Mutations in a minibinder against a Rhizobium adenylate/guanylate cyclase domain-containing protein

The starting design was an 84-residue minibinder that paired its first strand with a strand of the target, a Rhizobium adenylate/guanylate cyclase domain-containing protein. Its second helix lay against a neighbouring target helix and loop. All structures and binding outcomes here were computed, and none was measured experimentally.

Target sequence: MTVEKPPRSGPSPEEQARIYARRQRERYRFDSSKIARAENVYVAWIDLMGAGHLMSVSLEKPANALVRLHMAVEHAIAKKTSIETLPINDGVFILSQHKSDIEQVVRSVMIDLSSIFISTPDPQNKVLLRGGIAFGPVYRGEAIAAGLAAGKREKHKEALSRVAFGPAIIQAYREEGAAPPYGIAVHESARSFAPPARRLSL

Starting design: KRYIFNYIFVMDGDKIIDQNFFFYDPDPKKAYEANREYYKKKFKDDPKKLKQVEEMLDAMYEEYKKNPPKVPPDEVEVLSLDED

This is the structural model for those sequences.
């Protein structure tokens, strides 16, 4: 029986909660004023159409379509070090400072998925794509990592290298809604990407 | 304004045998019907290729009907297509 000692000299449950909360805030401290400048890049968002319909039929059919999209993207960028990609479920962001990179990759993916469409015998397994293109600032992982405490940058460097955000990302994603099936909508921010008033060059 | 482009590719295995940039049109049913007629003439002697193109055009039009583009027509720059 600990009758003569003061009630436990350690922190109360309320104090323990405050200490824990403070430690969590310090552990996750981030200084947004130290983030490096965003880079202006072209962003394409490509997304599979009808993924929700495929999921209403089976889980395997969405998986097949998803893998085929990402394999087509990997094929399109295989020898291009100036292109970054961010695959997300049944879609992918494609980023480059060079509009010709975006044009070539988008065209290559659309060619490959056309071939897959033709070679897919069951109509219910056929998929189409659509997408959007925008231009503008994007923060990349290295620029974001500058907001972390110096001792934590290396620890989280790999995870942050896969992060991108910014107005161009959001706009390219939203621009998909303006595209018809197997079409790409180009936001006005990317006007310099615009093809001539007739057929695009092959 | 934004602009919109499409492709359709006609394939034989891994080779492109025809490539056409087509439709955006304020009347997508009219554009779909025009494209079906164009390819019907183009591949009148190649029913296998005609079937491939018709399957893709039909799938594109069915998806259009399910989920039409959400953009006012006056915000889209209309591109002219040169047809042979």
């Amino acid at each position: 029986m600990t009758v003569e000692k003061p009630p436990r000299s350690g922190p109360s449950p309320e104090e323990q909660a405050r200490i824990y909360a403070r430690r969590q805030r310090e552990r996750y401290r981030f200084d947004s004023s130290k983030i490096a400048r965003a880079e202006n890049v072209y962003v394409a968002w490509i997304d599979l159409m009808g993924a929700g319909h495929l999921m209403s039929v089976s889980l395997e059919k969405p998986a097949n379509a998803l893998v085929r999209l990402h394999m087509a993207v990997e094929h399109a960028i295989a020898k291009k070090t100036s292109i970054e990609t961010l695959p997300i479920n049944d879609g992918v962001f494609i980023l480059s400072q060079h509009k010709s990179d975006i044009e070539q990759v988008v065209r290559s993916v659309m060619i490959d998925l056309s071939s897959i469409f033709i070679s897919t015998p069951d109509p219910q397994n056929k998929v189409l794509l659509r997408g959007g293109i925008a231009f503008g600032p994007v923060y990349r992982g290295e620029a974001i990592a500058a907001g972390l405490a110096a001792g934590k940058r290396e620890k989280h460097k790999e995870a942050l290298s896969r992060v991108a955000f910014g107005p161009a990302i959001i706009q390219a994603y939203r621009e998909e809604g303006a595209a018809p099936p197997y079409g790409i909508a180009v936001h006005e921010s990317a006007r310099s990407f615009a093809p001539p008033a007739r057929r695009l060059s092959l | 304004k934004r602009y919109i482009f499409n492709y359709i590719f006609v394939m034989d295995g891994d080779k492109i045998i025809d490539q056409n940039f087509f439709f955006y049109d304020p009347d997508p049913k009219k554009a779909y019907e025009a494209n079906r007629e164009y390819y019907k003439k183009k591949f009148k002697d190649d029913p296998k290729k005609l079937k491939q193109v018709e399957e893709m055009l039909d799938a594109m039009y069915e998806e259009y009907k399910k989920n039409p583009p959400k953009v006012p027509p006056d915000e889209v720059e209309v591109l002219s297509l040169d047809e042979d």

Below, Met49 and all residues numbered above 100 belong to the target, and the rest to the binder. Tyr3 and Phe5 made backbone hydrogen bonds with Val186 and Ile184, while Phe9 and Met11 covered the helix spanning Met110 to Ile118. Each variant was compared with the baseline, the best design up to that point.

(1) F9M and Q52W changed Phe9, which packed against Met110, Ile111 and Ser114, and Gln52, which touched Ile118. By the model, this variant was less likely to bind. Trp52 still met Ile118, but Met9 reached only Ile111, suggesting that a flexible chain covered the helix less well than a ring.

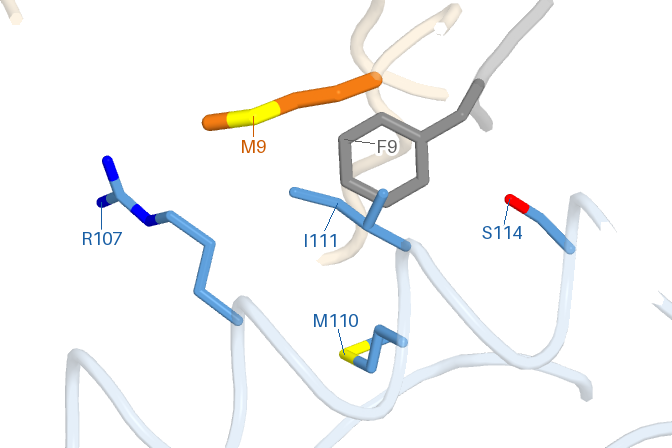
F9M near target Arg107, Met110, Ile111 and Ser114, with the old side chain gray, the new one orange and target residues blue. The close-ups each come from a single predicted structure, whose polar contacts are dashed; the description keeps to bonds found in a majority of the models.

(2) F5L replaced the ring lying against Ile184, Val186, Phe193 and Leu200, and S80E changed a loop serine that grazed Arg199. The model rated binding less likely. No reliable pose emerged; leucine may have underfilled the hydrophobic site, though neither mutation was tested alone.

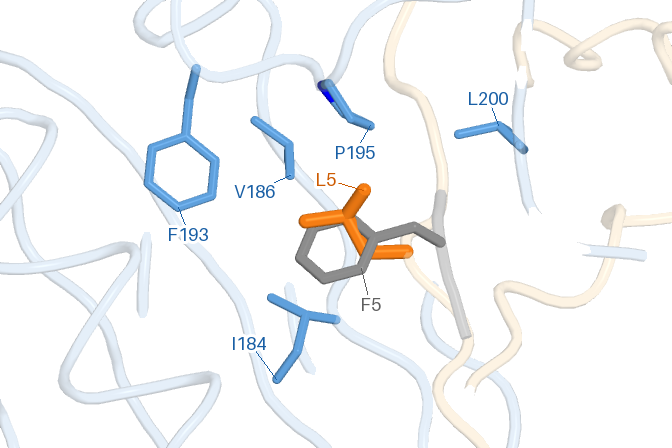
F5L near target Ile184, Val186, Phe193 and Leu200.

(3) F9V and S80T revisited the ring on the target helix and the serine beside Arg199. The pair was predicted to be less likely to bind. Thr80 packed against Arg199 and Val9 kept Ile111 and Ser114, but Ile16 lost Ile111. Like methionine, valine missed Met110, a plausible shared weakness.

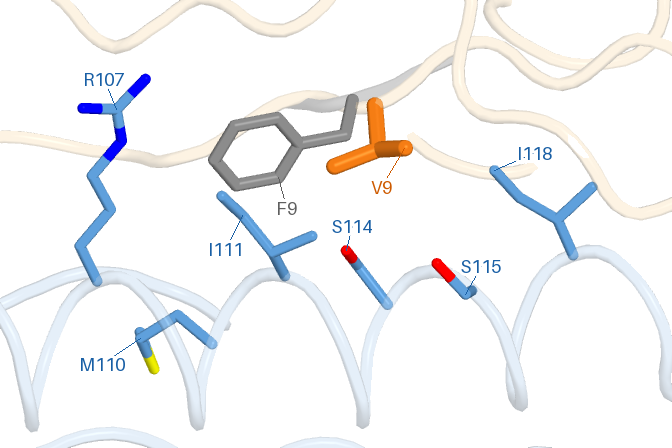
F9V near target Met110, Ile111 and Ser114.

(4) Q19F altered a second-strand glutamine with no steady target contact, and E63R reversed the charge of a helix residue touching Met49 and Pro181. Binding became much less likely in the model. The variant had no dependable pose, so contacts could not explain the drop.

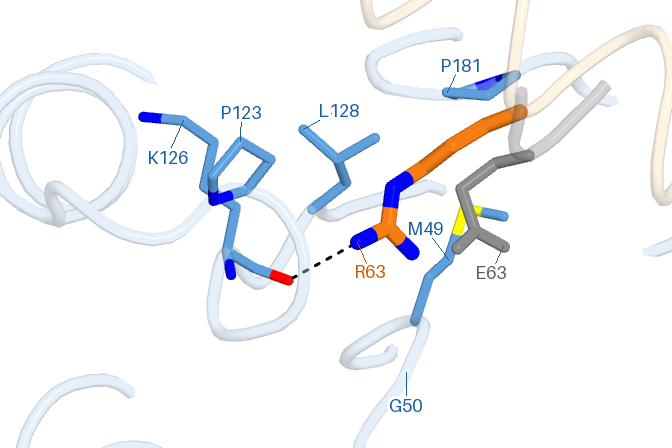
E63R near target Met49, Lys126, Leu128 and Pro181.

(5) F21Y added a hydroxyl to a ring that brushed Leu200, while Q52A shortened the side chain on Ile118. This variant was much less likely to bind, by the model. Its placement was uncertain, and either a poorly accommodated hydroxyl or lost helix packing could have contributed.

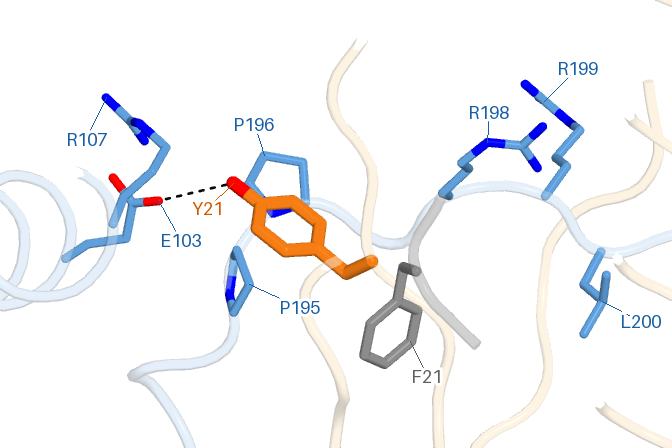
F21Y near target Arg107, Pro196 and Leu200.

(6) E55F and M60I both fell in the second helix, where Glu55 lightly touched Phe117 and Lys126, and Met60 packed against Leu128, Pro181 and Tyr182. The model judged binding far less likely and gave no trustworthy pose. Shorter, branched isoleucine may have lacked methionine's reach, but the effect of Phe55 could not be separated.

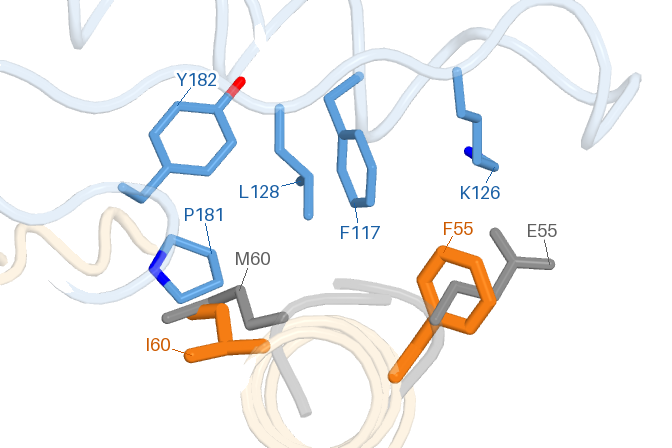
M60I and E55F near target Phe117, Lys126, Leu128, Pro181 and Tyr182.

(7) N6Q lengthened an asparagine that skimmed Pro180 through Gly183, and S80D replaced the serine near Arg199. The variant was more likely to bind, by the model, and became the baseline. Gln6 packed against Pro180, Tyr182 and Gly183 and hydrogen-bonded to the Pro181 backbone. Asp80 made no steady contact, so glutamine's extra reach seemed the likelier cause.

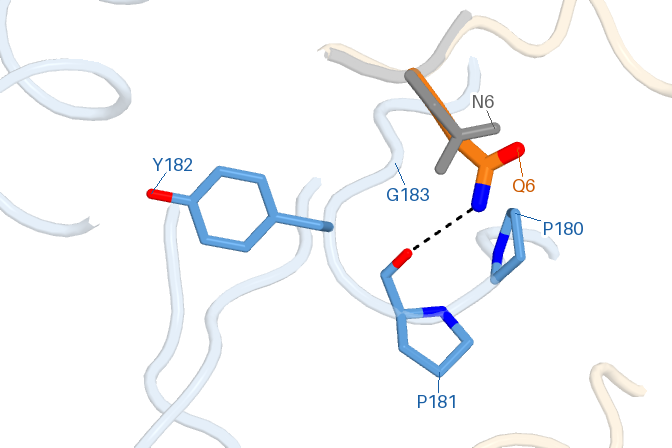
N6Q near target Pro180, Pro181, Tyr182 and Gly183.

(8) F23G removed a ring touching Ala197, and Y64Q replaced one lying on Pro180 and Pro181. The model found this variant more likely to bind, and both mutations were carried forward. Gly23 had no steady contact, Gln64 retained both prolines, and Ile4 and Gln19 gained Ala178 and Leu200, respectively. Removing bulk may have let the strands settle differently.

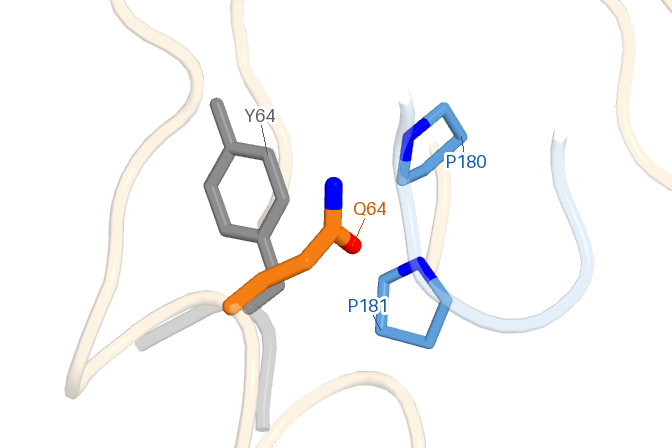
Y64Q near target Pro180 and Pro181.

(9) Q19M replaced a glutamine that now hydrogen-bonded to Arg107 and touched Leu200, while Q64Y restored tyrosine beside the prolines. Predicted binding became much less likely. Tyr64 touched both prolines, and Met19 met Met110 and Ile111, bonding to Arg107 through backbone. Met11 lost Ile111 and Ser114, so the new packing may have displaced a better arrangement.

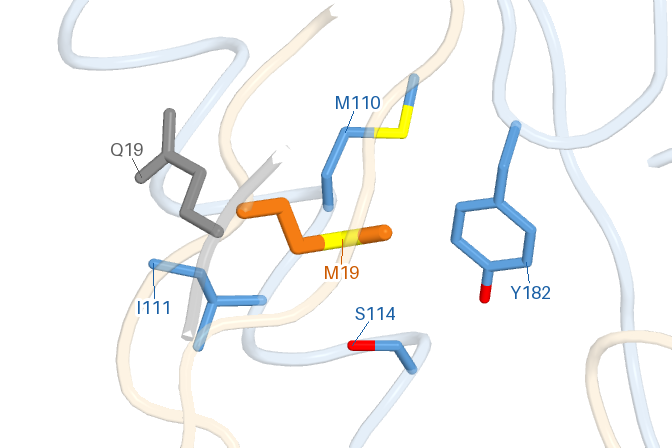
Q19M near target Met110, Ile111 and Ser114, with the old binder overlaid on the new pose.

(10) Y3L and Y7L replaced two first-strand rings, Tyr3 against Val186 and Arg191, and Tyr7 against Val106, Arg107 and Met110. By the model, the variant was far less likely to bind. Both leucines kept the backbone bonds, to Val186 and Tyr182 respectively, but lost the side-chain packing, and the pose shifted. Strand pairing alone apparently did not fix the binder's position.

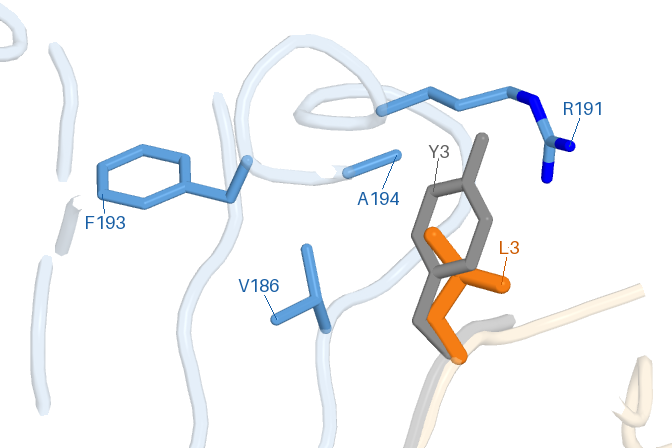
Y3L near target Val186, Arg191 and Phe193.

(11) I4Y changed the isoleucine nestled among Ala178, Pro180 and Ala185. This single mutation made binding much less likely in the model. No reliable pose remained, probably because the ring was too large for a site suited to a compact, strand-favoring side chain.

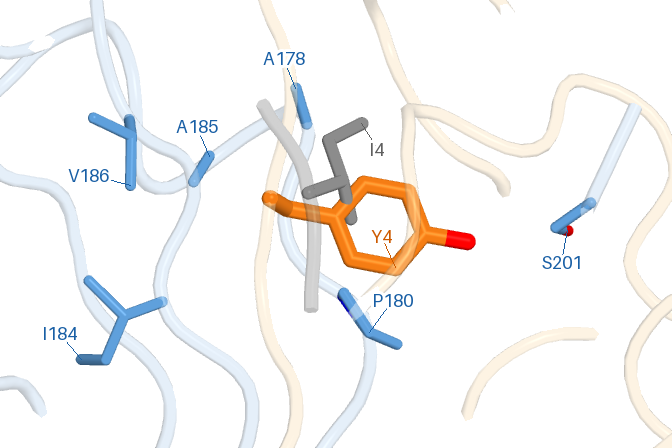
I4Y near target Ala178, Pro180 and Ala185.

(12) Y7A removed the ring touching Val106, Arg107 and Met110. The variant was computed to be more likely to bind and became the baseline. Ala7 kept Met110 and the backbone bond with Tyr182, while Gln6 regained Tyr182 and Phe5 exchanged Phe193 and Pro195 for Pro196. A small side chain may have seated the strand better. In hindsight, variant 10 more plausibly suffered from losing Tyr3, or from leucine's shape at position 7, than from losing Tyr7.

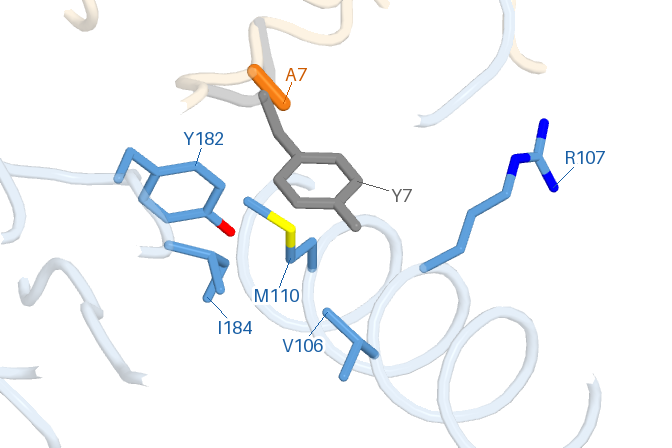
Y7A near target Val106, Arg107, Met110 and Tyr182.

(13) D18G changed an aspartate that grazed Leu202, and Q19N shortened the glutamine touching Arg107 and Leu200. The model rated the pair much less likely to bind. Asn19 kept the Arg107 hydrogen bond but lost Leu200, and both Phe5 and Phe21 left Pro196. The shorter amide, a strand loosened by glycine, or both could have been responsible.

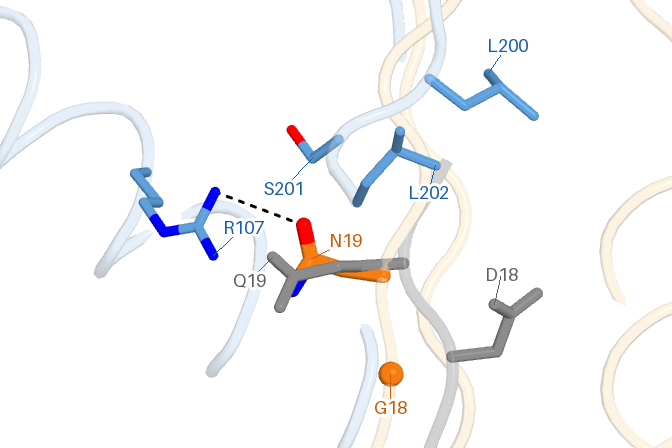
Q19N and D18G near target Arg107, Leu200 and Leu202.

(14) D46S and E83L altered two loop residues, Asp46 without steady contact and Glu83 just brushing Arg198. The variant was about as likely to bind, by the model, and was not kept. Ser46 made no steady contact, and a new backbone hydrogen bond between Leu83 and Arg199 brought no evident benefit.

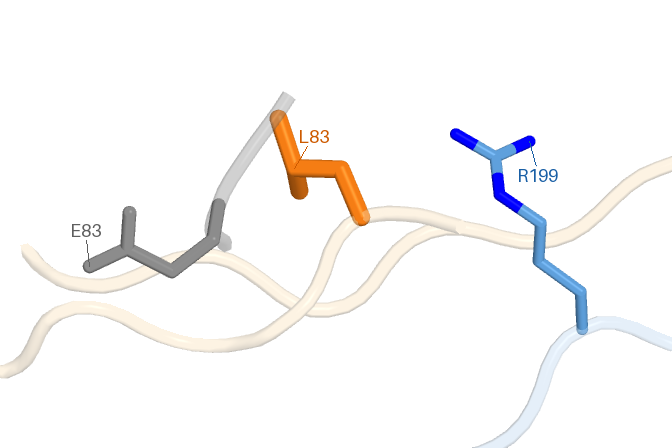
E83L near target Arg199, with the old binder overlaid on the new pose.

(15) L79I, at a tail position without steady contact, was combined with E83L beside Arg198. The predicted likelihood of binding hardly changed, and the baseline stayed. Ile79 made no steady contact and Leu83 only grazed Ser201, suggesting that these side chains contributed little.

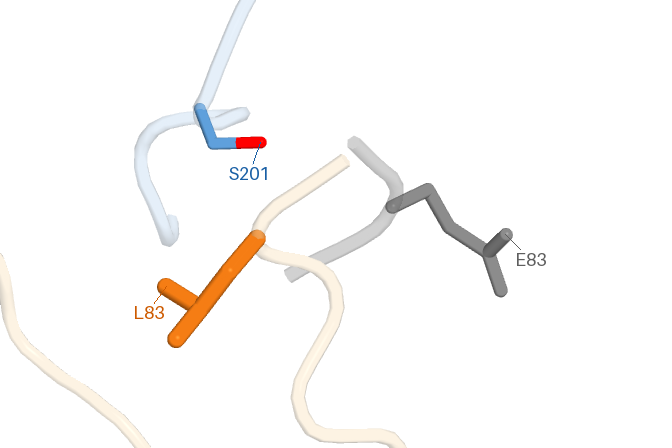
E83L near target Ser201, with the old binder overlaid on the new pose.

(16) F5W enlarged the ring on Ile184, Val186 and Pro196, and Q52Y replaced the glutamine on Ile118. Binding was less likely, according to the model. Tyr52 kept Ile118 and Trp5 kept Ile184, but Trp5 met Val106, Met110 and Pro195 instead of Val186 and Pro196. Ala7 lost Met110, so the larger ring may have crowded its neighbour.

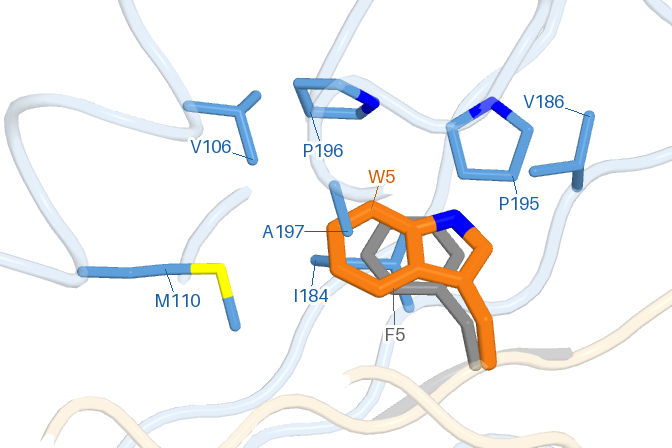
F5W near target Val106, Met110, Ile184, Val186 and Pro195.

(17) M11L changed the methionine spanning Ile111, Ser115 and Ile118, and D18G again removed the side chain near Leu202. This variant was less likely to bind, by the model. Leu11 traded Ile111 for Ser114. As in variant 13, Phe5 and Phe21 lost Pro196 and Ala7 lost Met110, hinting that the shared glycine unsettled the sheet.

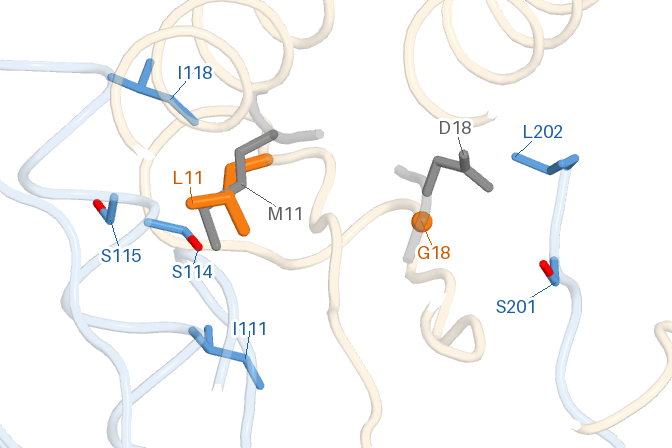
M11L and D18G near target Ile111, Ser115, Ile118 and Leu202.

(18) F21R replaced a ring against Arg107 and Pro196, and M56Y a methionine against Phe117, Leu128 and Tyr182. The model made binding far less likely. Arg21 only brushed Leu200, and Tyr56 exchanged Leu128 for Ile118. A new Glu55 salt bridge with Lys126 did not compensate. Lost packing and a positive charge near Arg107 were plausible causes.

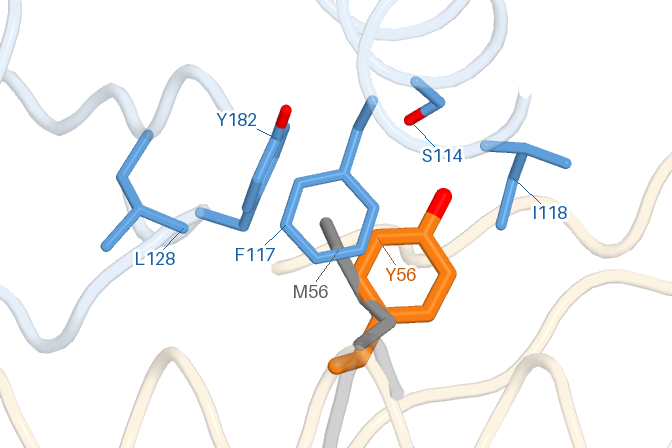
M56Y near target Phe117, Ile118, Leu128 and Tyr182.

The best design was variant 12, carrying N6Q, Y7A, F23G, Y64Q and S80D. By the model, it was far more likely to bind than the start, and its interface was predicted with confidence.

Final design: KRYIFQAIFVMDGDKIIDQNFFGYDPDPKKAYEANREYYKKKFKDDPKKLKQVEEMLDAMYEEQKKNPPKVPPDEVEVLDLDED

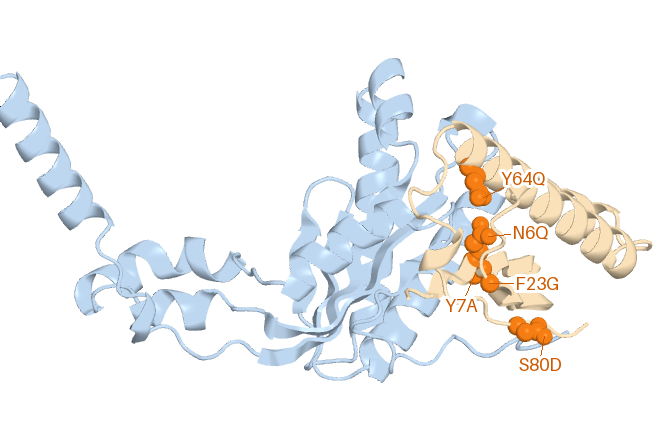
The final complex, with the target pale blue, the binder pale orange and side chains differing from the start as orange spheres.

Overall, the predictions favored a binder strand paired through positions 3, 5 and 7 with the backbone of Val186, Ile184 and Tyr182. Along it, they favored tyrosine at 3, a compact isoleucine at 4, phenylalanine at 5, a glutamine at 6 able to reach the Pro181 backbone, and a small alanine at 7. Phe9 and Met11 suited the largely hydrophobic target helix, while Gln19 and Phe21 met Arg107 and the loop holding Pro196 and Leu200. In the second helix, the preferred design had flexible methionines at 56 and 60 against Leu128 and Tyr182, flanked by Gln52, Glu63 and Gln64.

The predictions disfavored a large ring at 4, and less directly glycine at 18, smaller side chains at 9, arginine at 21 or 63, and replacements at 5, 19 or 52. Only I4Y and Y7A were tested alone, so the other preferences remained inferences from paired mutations.